The target, a DUF4912 domain-containing protein from Domibacillus: MVDEIVRLKSQNFSWDQIAGKLSIPKQEVKQKWRRFMAEKMELDAKSELHAVFLSRERLYCKWHLHPRLLKAAFYCEKPLNSEVLDLRIFDITDIYFNGTNAHSVTCIKINKQDHSWTIKGLKRNRSYICEIGYLTKNYIFWPILRSHPVHTSYERNTDYIFKLRAAEEFYHHPLNGPGWIEHPDCLR

The starting binder, a 65-residue minibinder: MTRREALRYFRRTAQARYRALREGRLRPKGGRFNWLSFLFQDLDDDEADNLFLAYLSMVNEDEED

Folding the sequences together gives this model.
């Protein structure tokens, strides 16, 4: 049913025409479309970047990058190299980060198939935010994912690691049926 | 809207919202940033429908590289 709505909408039929062709009330057609859009975007936008200090000297970054998100980004701004992404660690101590106003940046080249990285040697008593993105052909950084801010705080980071690991082990996928907890995209 | 027009609309919209982000005119909602979710932020129904249709056209076909 939704596949037919998508097909007819792709052929530029109005909602009234789609409702007529499918013998379904217009409101129901729009409702099914809205549900499909919400579900699709929830799955495709499931990409996230997490960062946590494992110790005062080690920042652990872990991410999931949905292929459709990356494909869409590359369509909009062509990468310099489609196999190489940047993991950028911004020192944002005492500032409201706007994407370009960090005190310093650490750039790490990663492969698009990577899913974690541990960084050492960051300054203590600082606040950081991480981004994954890529250099465009114009040598402008195009961000794809940005983490929450992280601070050099040992005990708070331990709690965050716990929550991050729990999220990796369990996903509720709405299309798998009631009561299923399943990792929809196994990290390994 | 034709498929080609939809794809051009998607690209232009993404580039404009990204420029606004870099220049500080637009801010992501929530604590974390995902550029795809950001792209659909604060759109009316018609805008969201057109942008989503363009997105589907792009991700459901062979890539143009």
């Amino acid at each position: 049913m939704v596949d037919e709505i998508v097909r007819l909408k792709s052929q530029n039929f109005s909602w009234d025409q789609i409702a007529g062709k499918l013998s379904i009330p217009k409101q129901e057609v729009k409702q099914k479309w809205r549900r499909f859009m919400a579900e699709k975007m929830e799955l495709d936008a499931k990409s996230e970047l997490h960062a946590v200090f494992l110790s005062r000297e080690r920042l652990y970054c872990k991410w999931h990058l949905h292929p459709r998100l990356l494909k869409a980004a590359f369509y909009c701004e062509k990468p310099l190299n489609s196999e190489v992404l940047d993991l950028r660690i911004f020192d944002i101590t005492d500032i409201y980060f706007n994407g370009t106003n960090a005190h310093s940046v650490t750039c790490i080249k990663i492969n698009k198939q990577d899913h974690s990285w541990t960084i050492k040697g960051l300054k203590r008593n600082r606040s950081y935010i991480c981004e994954i993105g890529y250099l465009t052909k114009n040598y402008i950084f195009w961000p794809i994912l940005r983490s929450h801010p992280v601070h050099t705080s040992y005990e708070r980071n331990t709690d965050y690691i716990f929550k991050l690991r729990a999220a990796e082990e369990f996903y509720h996928h709405p299309l798998n049926g009631p009561g299923w907890i399943e990792h929809p995209d196994c990290l390994r | 809207m034709t498929r080609r027009e939809a794809l051009r609309y998607f690209r232009r919209t993404a580039q404009a919202r990204y420029r606004a982000l870099r220049e500080g005119r637009l801010r992501p909602k929530g604590g974390r940033f995902n550029w795809l979710s950001f792209l659909f932020q604060d759109l009316d129904d018609d805008e969201a429908d057109n942008l989503f249709l363009a997105y589907l056209s792009m991700v459901n076909e062979d890539e143009e590289d």

The site spans target helices, which present Trp33, Met41, Leu69, Ala72 and Tyr75, and target strands, including the stretch from Trp142 to Arg146. The binder meets it with three helices and the loop between the first two. All structures and binding outcomes here are computed, not measured. Each step alters the parent, meaning the best design so far.

## Step 1: Tyr55

Binder Tyr55, in helix 3, rests against target Met41 and Asp44 and hydrogen-bonds to the latter. If built, would a variant with valine in place of Tyr55 beat the parent?

Result: Probably not; it is predicted to fall short. Valine only grazes target Arg68, and likely suffers from lacking tyrosine's reach and hydroxyl. Tyr55 stays.

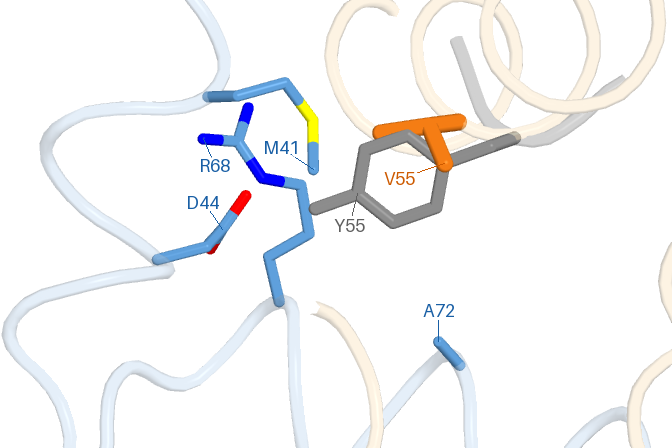
Valine in place of Tyr55 near target Met41, Asp44 and Arg68, with the old side chain gray, the new one orange and target residues blue. Only one of the repeated predictions is pictured each time, with dashes for its possible hydrogen bonds; the discussion ignores those that don't recur across predictions.

## Step 2: Phe33 and Leu36

The binder's loop residue Phe33 lies along target Pro143 to Arg146, while Leu36, in helix 2, touches target Met41, Asp44 and Leu69. Is the binder improved by glutamate in place of Phe33 and methionine in place of Leu36?

Result: It appears not; predicted binding worsens, and neither is kept. Glu33 retains a backbone hydrogen bond to target Arg146 but loses the ring's packing, and Met36 touches target Ala45 and Leu69. Either substitution could be responsible.

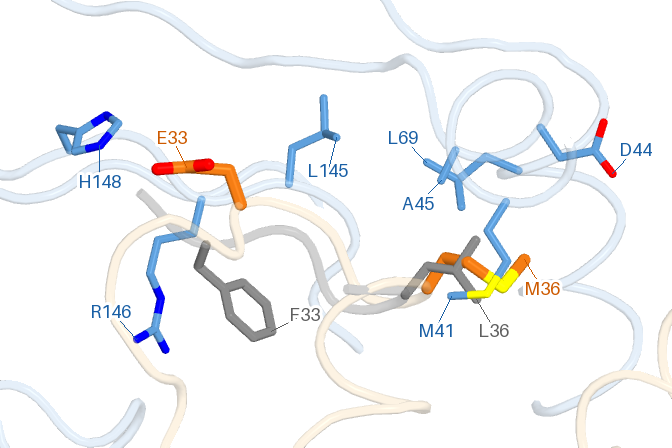
Glutamate in place of Phe33 and methionine in place of Leu36, near target Met41, Leu69, Leu145 and Arg146.

## Step 3: Met58

Binder Met58, in helix 3, contacts target Ala72 and Tyr75. With valine in place of Met58, how does binding compare with the parent's?

Result: It is modelled as tighter, and this variant becomes the parent. Valine touches the same residues, suggesting that a compact, less flexible side chain fits this spot better.

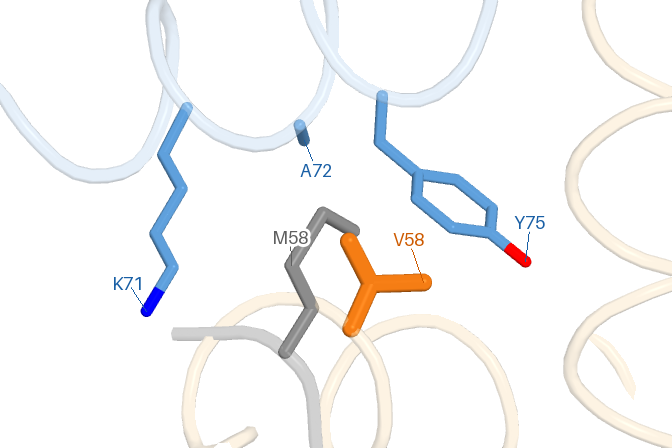
Valine in place of Met58, beside target Lys71, Ala72 and Tyr75.

## Step 4: Arg22 and Asp45

Binder Arg22, in helix 1, touches target Trp180; binder Asp45, in helix 3, touches target Arg34. Imagine leucine in place of Arg22 and glycine in place of Asp45. How would affinity compare?

Result: Predicted affinity is roughly unchanged, so the parent stands. Neither new residue keeps a lasting hold on the target, which suggests the old contacts contribute little.

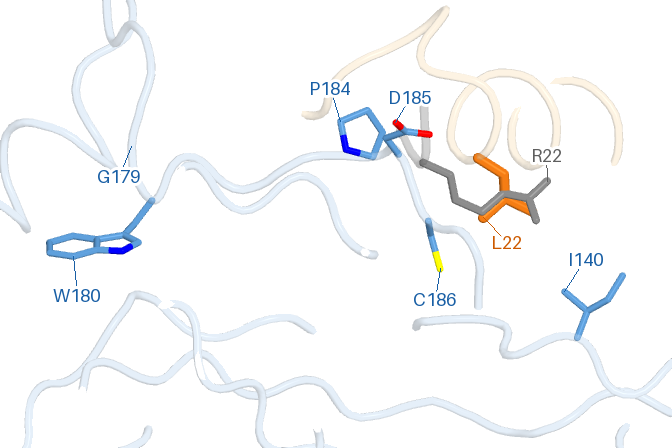
Leucine in place of Arg22, with target Ile140 and Trp180.

## Step 5: Leu7

Binder Leu7, in helix 1, leans on target Tyr75. Does phenylalanine in place of Leu7 strengthen binding?

Result: No, computed binding stays about the same, and the substitution is set aside. Phenylalanine also meets target Tyr75, apparently gaining nothing from being aromatic.

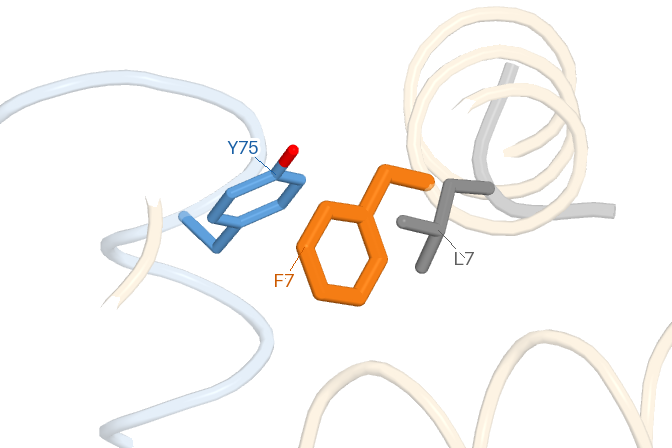
Phenylalanine in place of Leu7, beside target Tyr75.

## Step 6: Leu7 and Glu61

Binder Leu7 touches target Tyr75, and Glu61, in the binder's tail, brushes target Lys71 and Tyr75. Should lysine in place of Leu7 and serine in place of Glu61 leave binding intact, or change it?

Result: The predicted change is for the better, and both carry forward. Lys7 still touches target Tyr75, the Ser61 backbone hydrogen-bonds to target Lys71, and binder Glu64 gains a salt bridge with target Lys78. These polar contacts may help, but neither substitution can be credited alone.

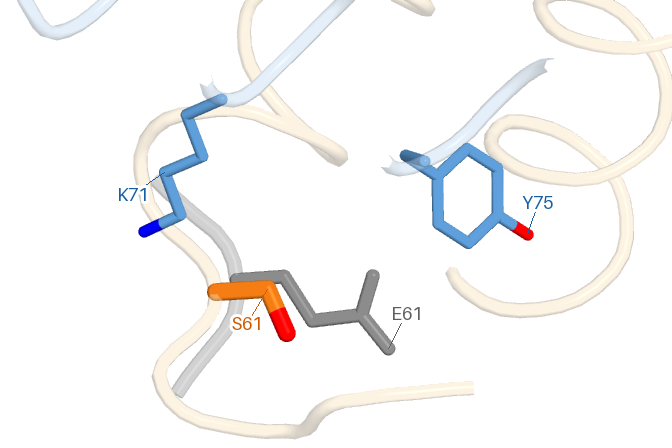
Serine in place of Glu61, near target Lys71 and Tyr75.

## Step 7: Asn34

The binder's loop residue Asn34 hydrogen-bonds to the backbone of target Ala45 and Ser47 and touches target Leu145. Would a variant with valine in place of Asn34 outdo the parent?

Result: Probably not; they are predicted to be even, and Asn34 stays. Valine nestles against those same residues, perhaps offsetting the lost hydrogen bonds with packing.

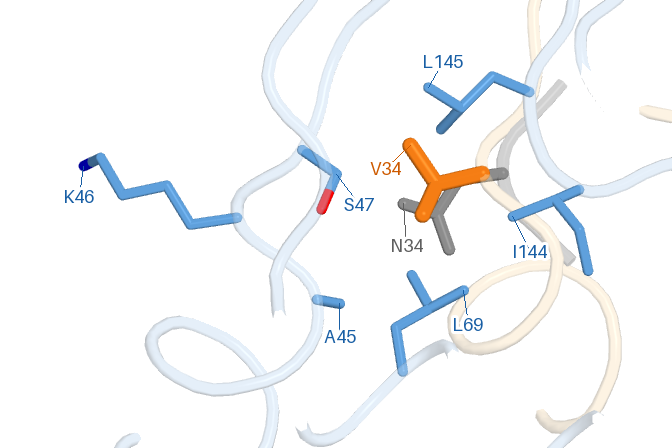
Valine in place of Asn34, among target Ala45, Ser47 and Leu145.

## Step 8: Phe33

Binder Phe33 covers target Pro143, Ile144, Leu145 and Arg146. Does aspartate in place of Phe33 improve the binder?

Result: It appears not; modelled binding weakens, and Phe33 stays. At this position only the backbone hydrogen bond with target Arg146 survives. A short, charged side chain probably cannot cover this largely nonpolar stretch.

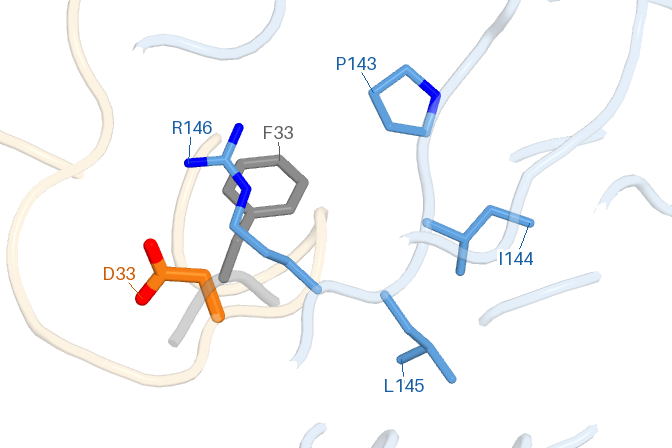
Aspartate in place of Phe33, along target Pro143 to Arg146.

## Step 9: Val58

Binder Val58 sits against target Ala72 and Tyr75. How does a variant with phenylalanine in place of Val58 bind, relative to the parent?

Result: It is predicted to bind far more weakly, so Val58 stays. The ring touches the same residues, but binder Arg11 loses its hydrogen bond to the target Tyr75 backbone, and binder Tyr55 shifts from target Ala72 to Met41. The bulk likely disturbs a close fit, despite new contacts from the binder's tail.

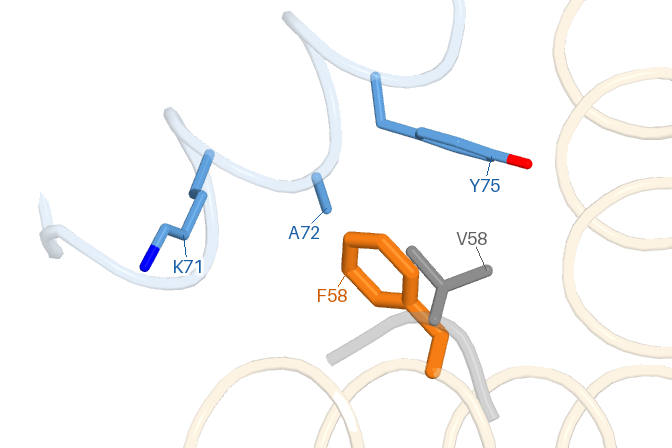
Phenylalanine in place of Val58, beside target Lys71, Ala72 and Tyr75.

## Step 10: Lys7 and Ala48

Binder Lys7 contacts target Tyr75; binder Ala48, in helix 3, scarcely reaches target Met37. Picture arginine in place of Lys7 and glutamate in place of Ala48. What happens to affinity?

Result: Computed affinity is comparable, and neither is kept. Arg7 preserves the contact with target Tyr75, while binder Glu48 touches target Met37 and forms a salt bridge with target Arg34. The cost of drawing charges out of water may cancel that bridge's benefit.

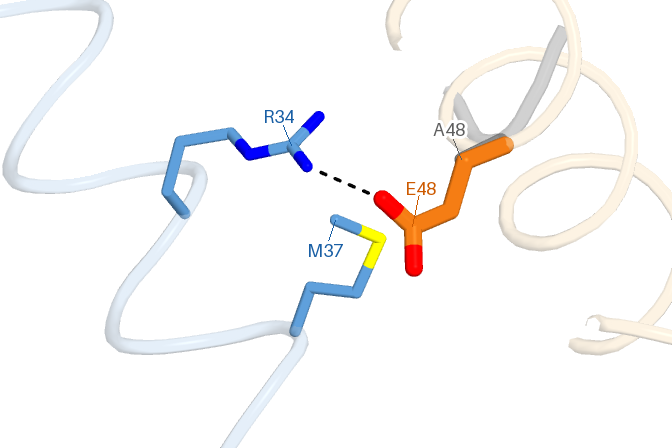
Glutamate in place of Ala48, near target Arg34 and Met37.

## Step 11: Asp49

Binder Asp49, in helix 3, touches and hydrogen-bonds to target Trp33 and forms a salt bridge with target Arg34. Should serine in place of Asp49 preserve binding or alter it?

Result: Binding is expected to remain intact; the parent stands. Serine keeps the interactions with target Trp33 but gives up the salt bridge, which therefore seems dispensable.

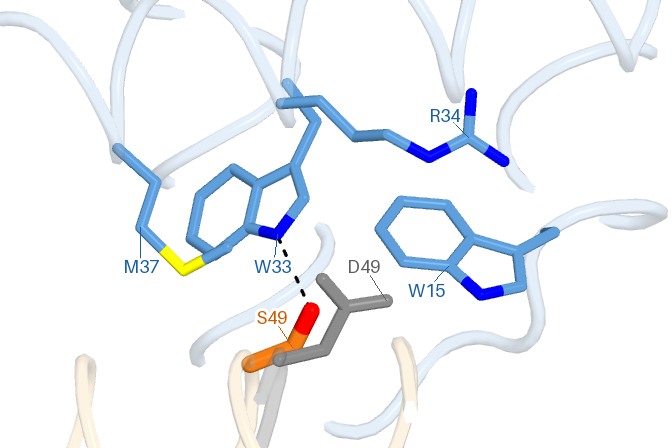
Serine in place of Asp49, near target Trp33 and Arg34.

## Step 12: Lys7 and Arg32

Binder Lys7 rests on target Tyr75, while Arg32, in the binder's loop, forms a salt bridge with target Glu48 and touches target His148. Would arginine in place of Lys7 and serine in place of Arg32 beat the parent?

Result: Probably not; the prediction is a tie, and neither is kept. Arg7 stays on target Tyr75, and Ser32 touches target Ser147 and His148. The lost salt bridge seems to matter little, perhaps because water competes for the charges.

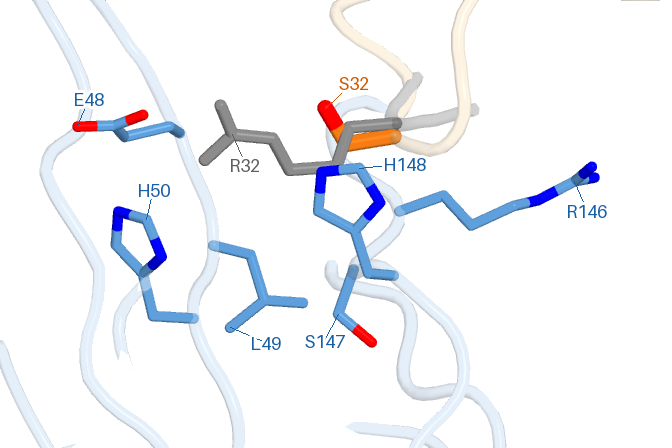
Serine in place of Arg32, near target Glu48, Ser147 and His148.

## Step 13: Lys7

The parent's Lys7 lies against target Tyr75. Is the binder improved by arginine in place of Lys7 alone?

Result: It appears not; predicted binding is essentially unchanged, and Lys7 stays. Leucine, phenylalanine, lysine and arginine all reach target Tyr75, suggesting that this contact accepts varied side chains with some hydrocarbon surface.

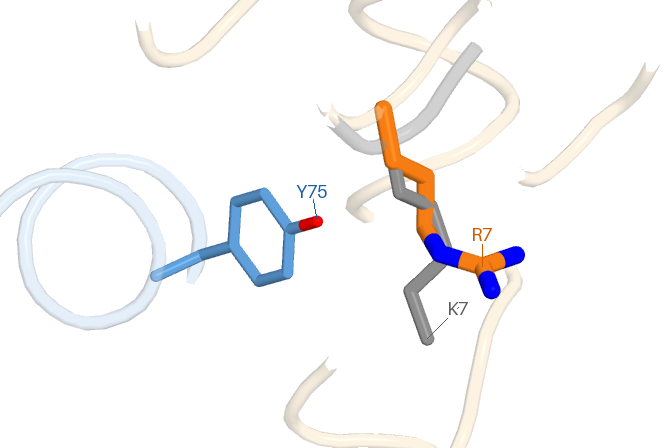
Arginine in place of Lys7, beside target Tyr75.

## Step 14: Trp35

Binder Trp35, in helix 2, sits among target Leu69, Ala72, Ala73, Cys76, Trp142 and Ile144. Imagine lysine in place of Trp35. How would affinity compare?

Result: Predicted affinity is lower, so Trp35 stays. Lysine retains target Ala73, Trp142 and Ile144, including a backbone hydrogen bond to the last, but loses the others. Binder Tyr18 also sheds contacts. A slender, charged chain probably fills this hydrophobic space poorly.

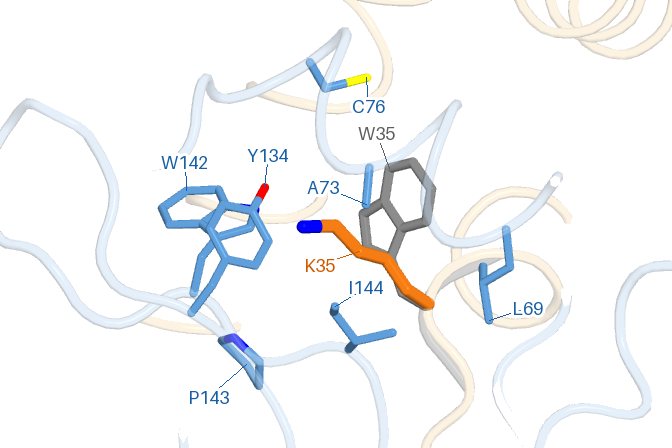
Lysine in place of Trp35, among target Leu69, Ala73, Cys76, Trp142 and Ile144.

## Step 15: Phe33

The ring of binder Phe33 lies over target Pro143 to Arg146. Does glutamate in place of Phe33, by itself, help binding?

Result: No, computed binding is worse, and the parent stands. Like aspartate, glutamate keeps only the backbone bond to target Arg146, again pointing to lost nonpolar packing. This substitution could account for step 2, though methionine at binder position 36 remains untested alone.

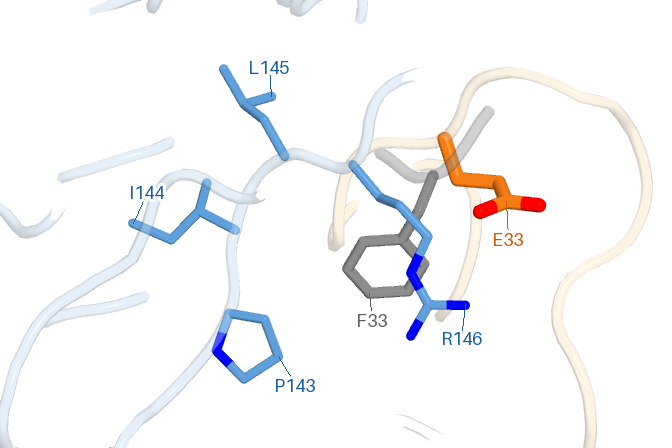
Glutamate in place of Phe33, along target Pro143 to Arg146.

## Step 16: Tyr18

Binder Tyr18, in helix 1, contacts target Ile140, Trp142 and Pro143 and hydrogen-bonds to the target Phe141 backbone. Should methionine in place of Tyr18 leave binding intact, or change it?

Result: It is predicted to change for the better, and Met18 carries forward. Methionine keeps only target Trp142 and Pro143, so the contacts do not explain the gain. Its flexible, nonpolar chain may settle more comfortably there.

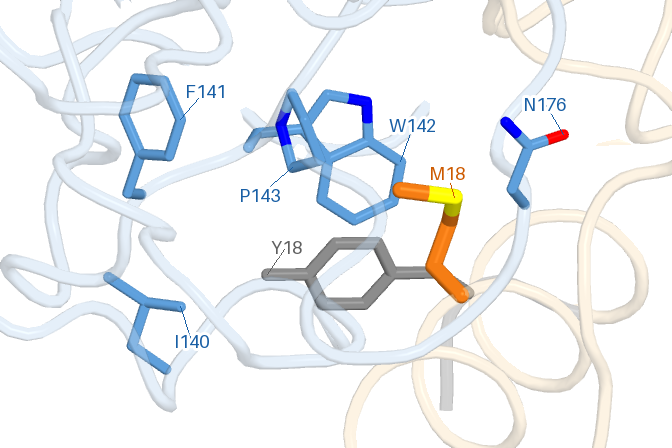
Methionine in place of Tyr18, near target Ile140, Phe141, Trp142 and Pro143.

## Step 17: Phe40

Binder Phe40, in helix 2, rests on target Met41. If built, would a variant with tyrosine in place of Phe40 surpass the parent?

Result: Probably not; they are modelled as even, and Phe40 stays. Tyrosine keeps the same contact, and its hydroxyl appears to add nothing.

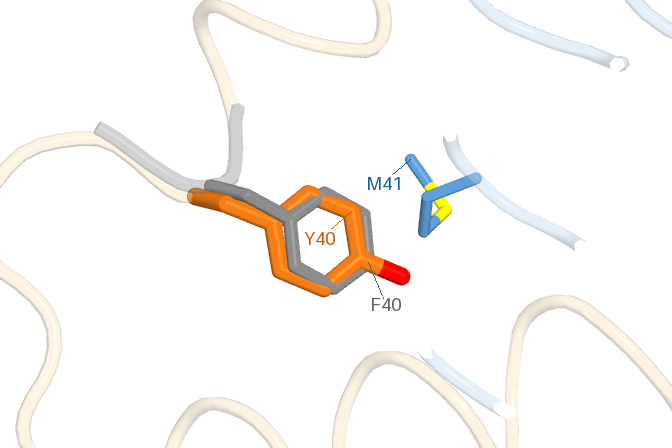
Tyrosine in place of Phe40, beside target Met41.

## Step 18: Leu56

Binder Leu56, in helix 3, touches target Lys40. Is phenylalanine in place of Leu56 an improvement?

Result: It appears not; predicted binding holds level, and Leu56 stays. The ring meets target Val6 and Phe36 instead, plausibly exchanging one patch of packing for another of similar worth.

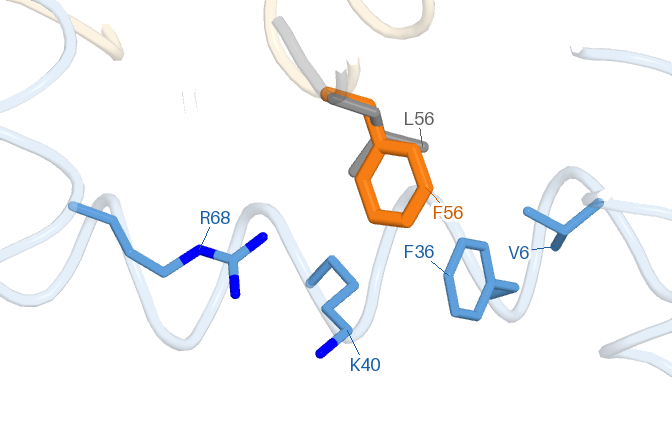
Phenylalanine in place of Leu56, near target Val6, Phe36 and Lys40.

## The overall picture

The best design of the series: MTRREAKRYFRRTAQARMRALREGRLRPKGGRFNWLSFLFQDLDDDEADNLFLAYLSVVNSDEED

It carries lysine in place of Leu7, methionine in place of Tyr18, valine in place of Met58 and serine in place of Glu61. It is predicted to bind far better than the start, with a confidently modelled interface.

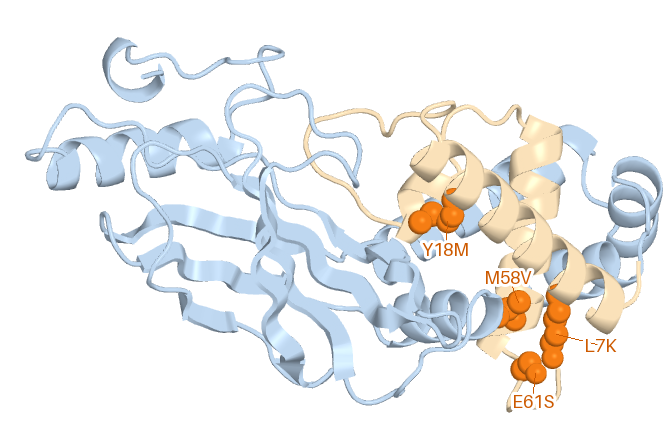
The final complex, with the target pale blue, the binder pale orange and the side chains that differ from the start as orange spheres.

The predictions favor a binder with large nonpolar side chains at the target's Trp142 to Arg146 strand: Phe33 along it and Trp35 between it and the neighboring helix, both also making backbone hydrogen bonds. Methionine is preferred to tyrosine at binder position 18. In helix 3, they favor Tyr55 reaching target Asp44 and a compact Val58 against target Ala72 and Tyr75. Binder Lys7 and Ser61 are supported only as a pair.

Binder positions 7, 22, 32, 34, 40, 45, 48, 49 and 56 tolerate the substitutions tried, and salt bridges to target Arg34 or Glu48 seem to count for little. For predicted affinity, the binder should avoid acidic residues at 33, lysine at 35, valine at 55 and, above all, a bulky ring at 58.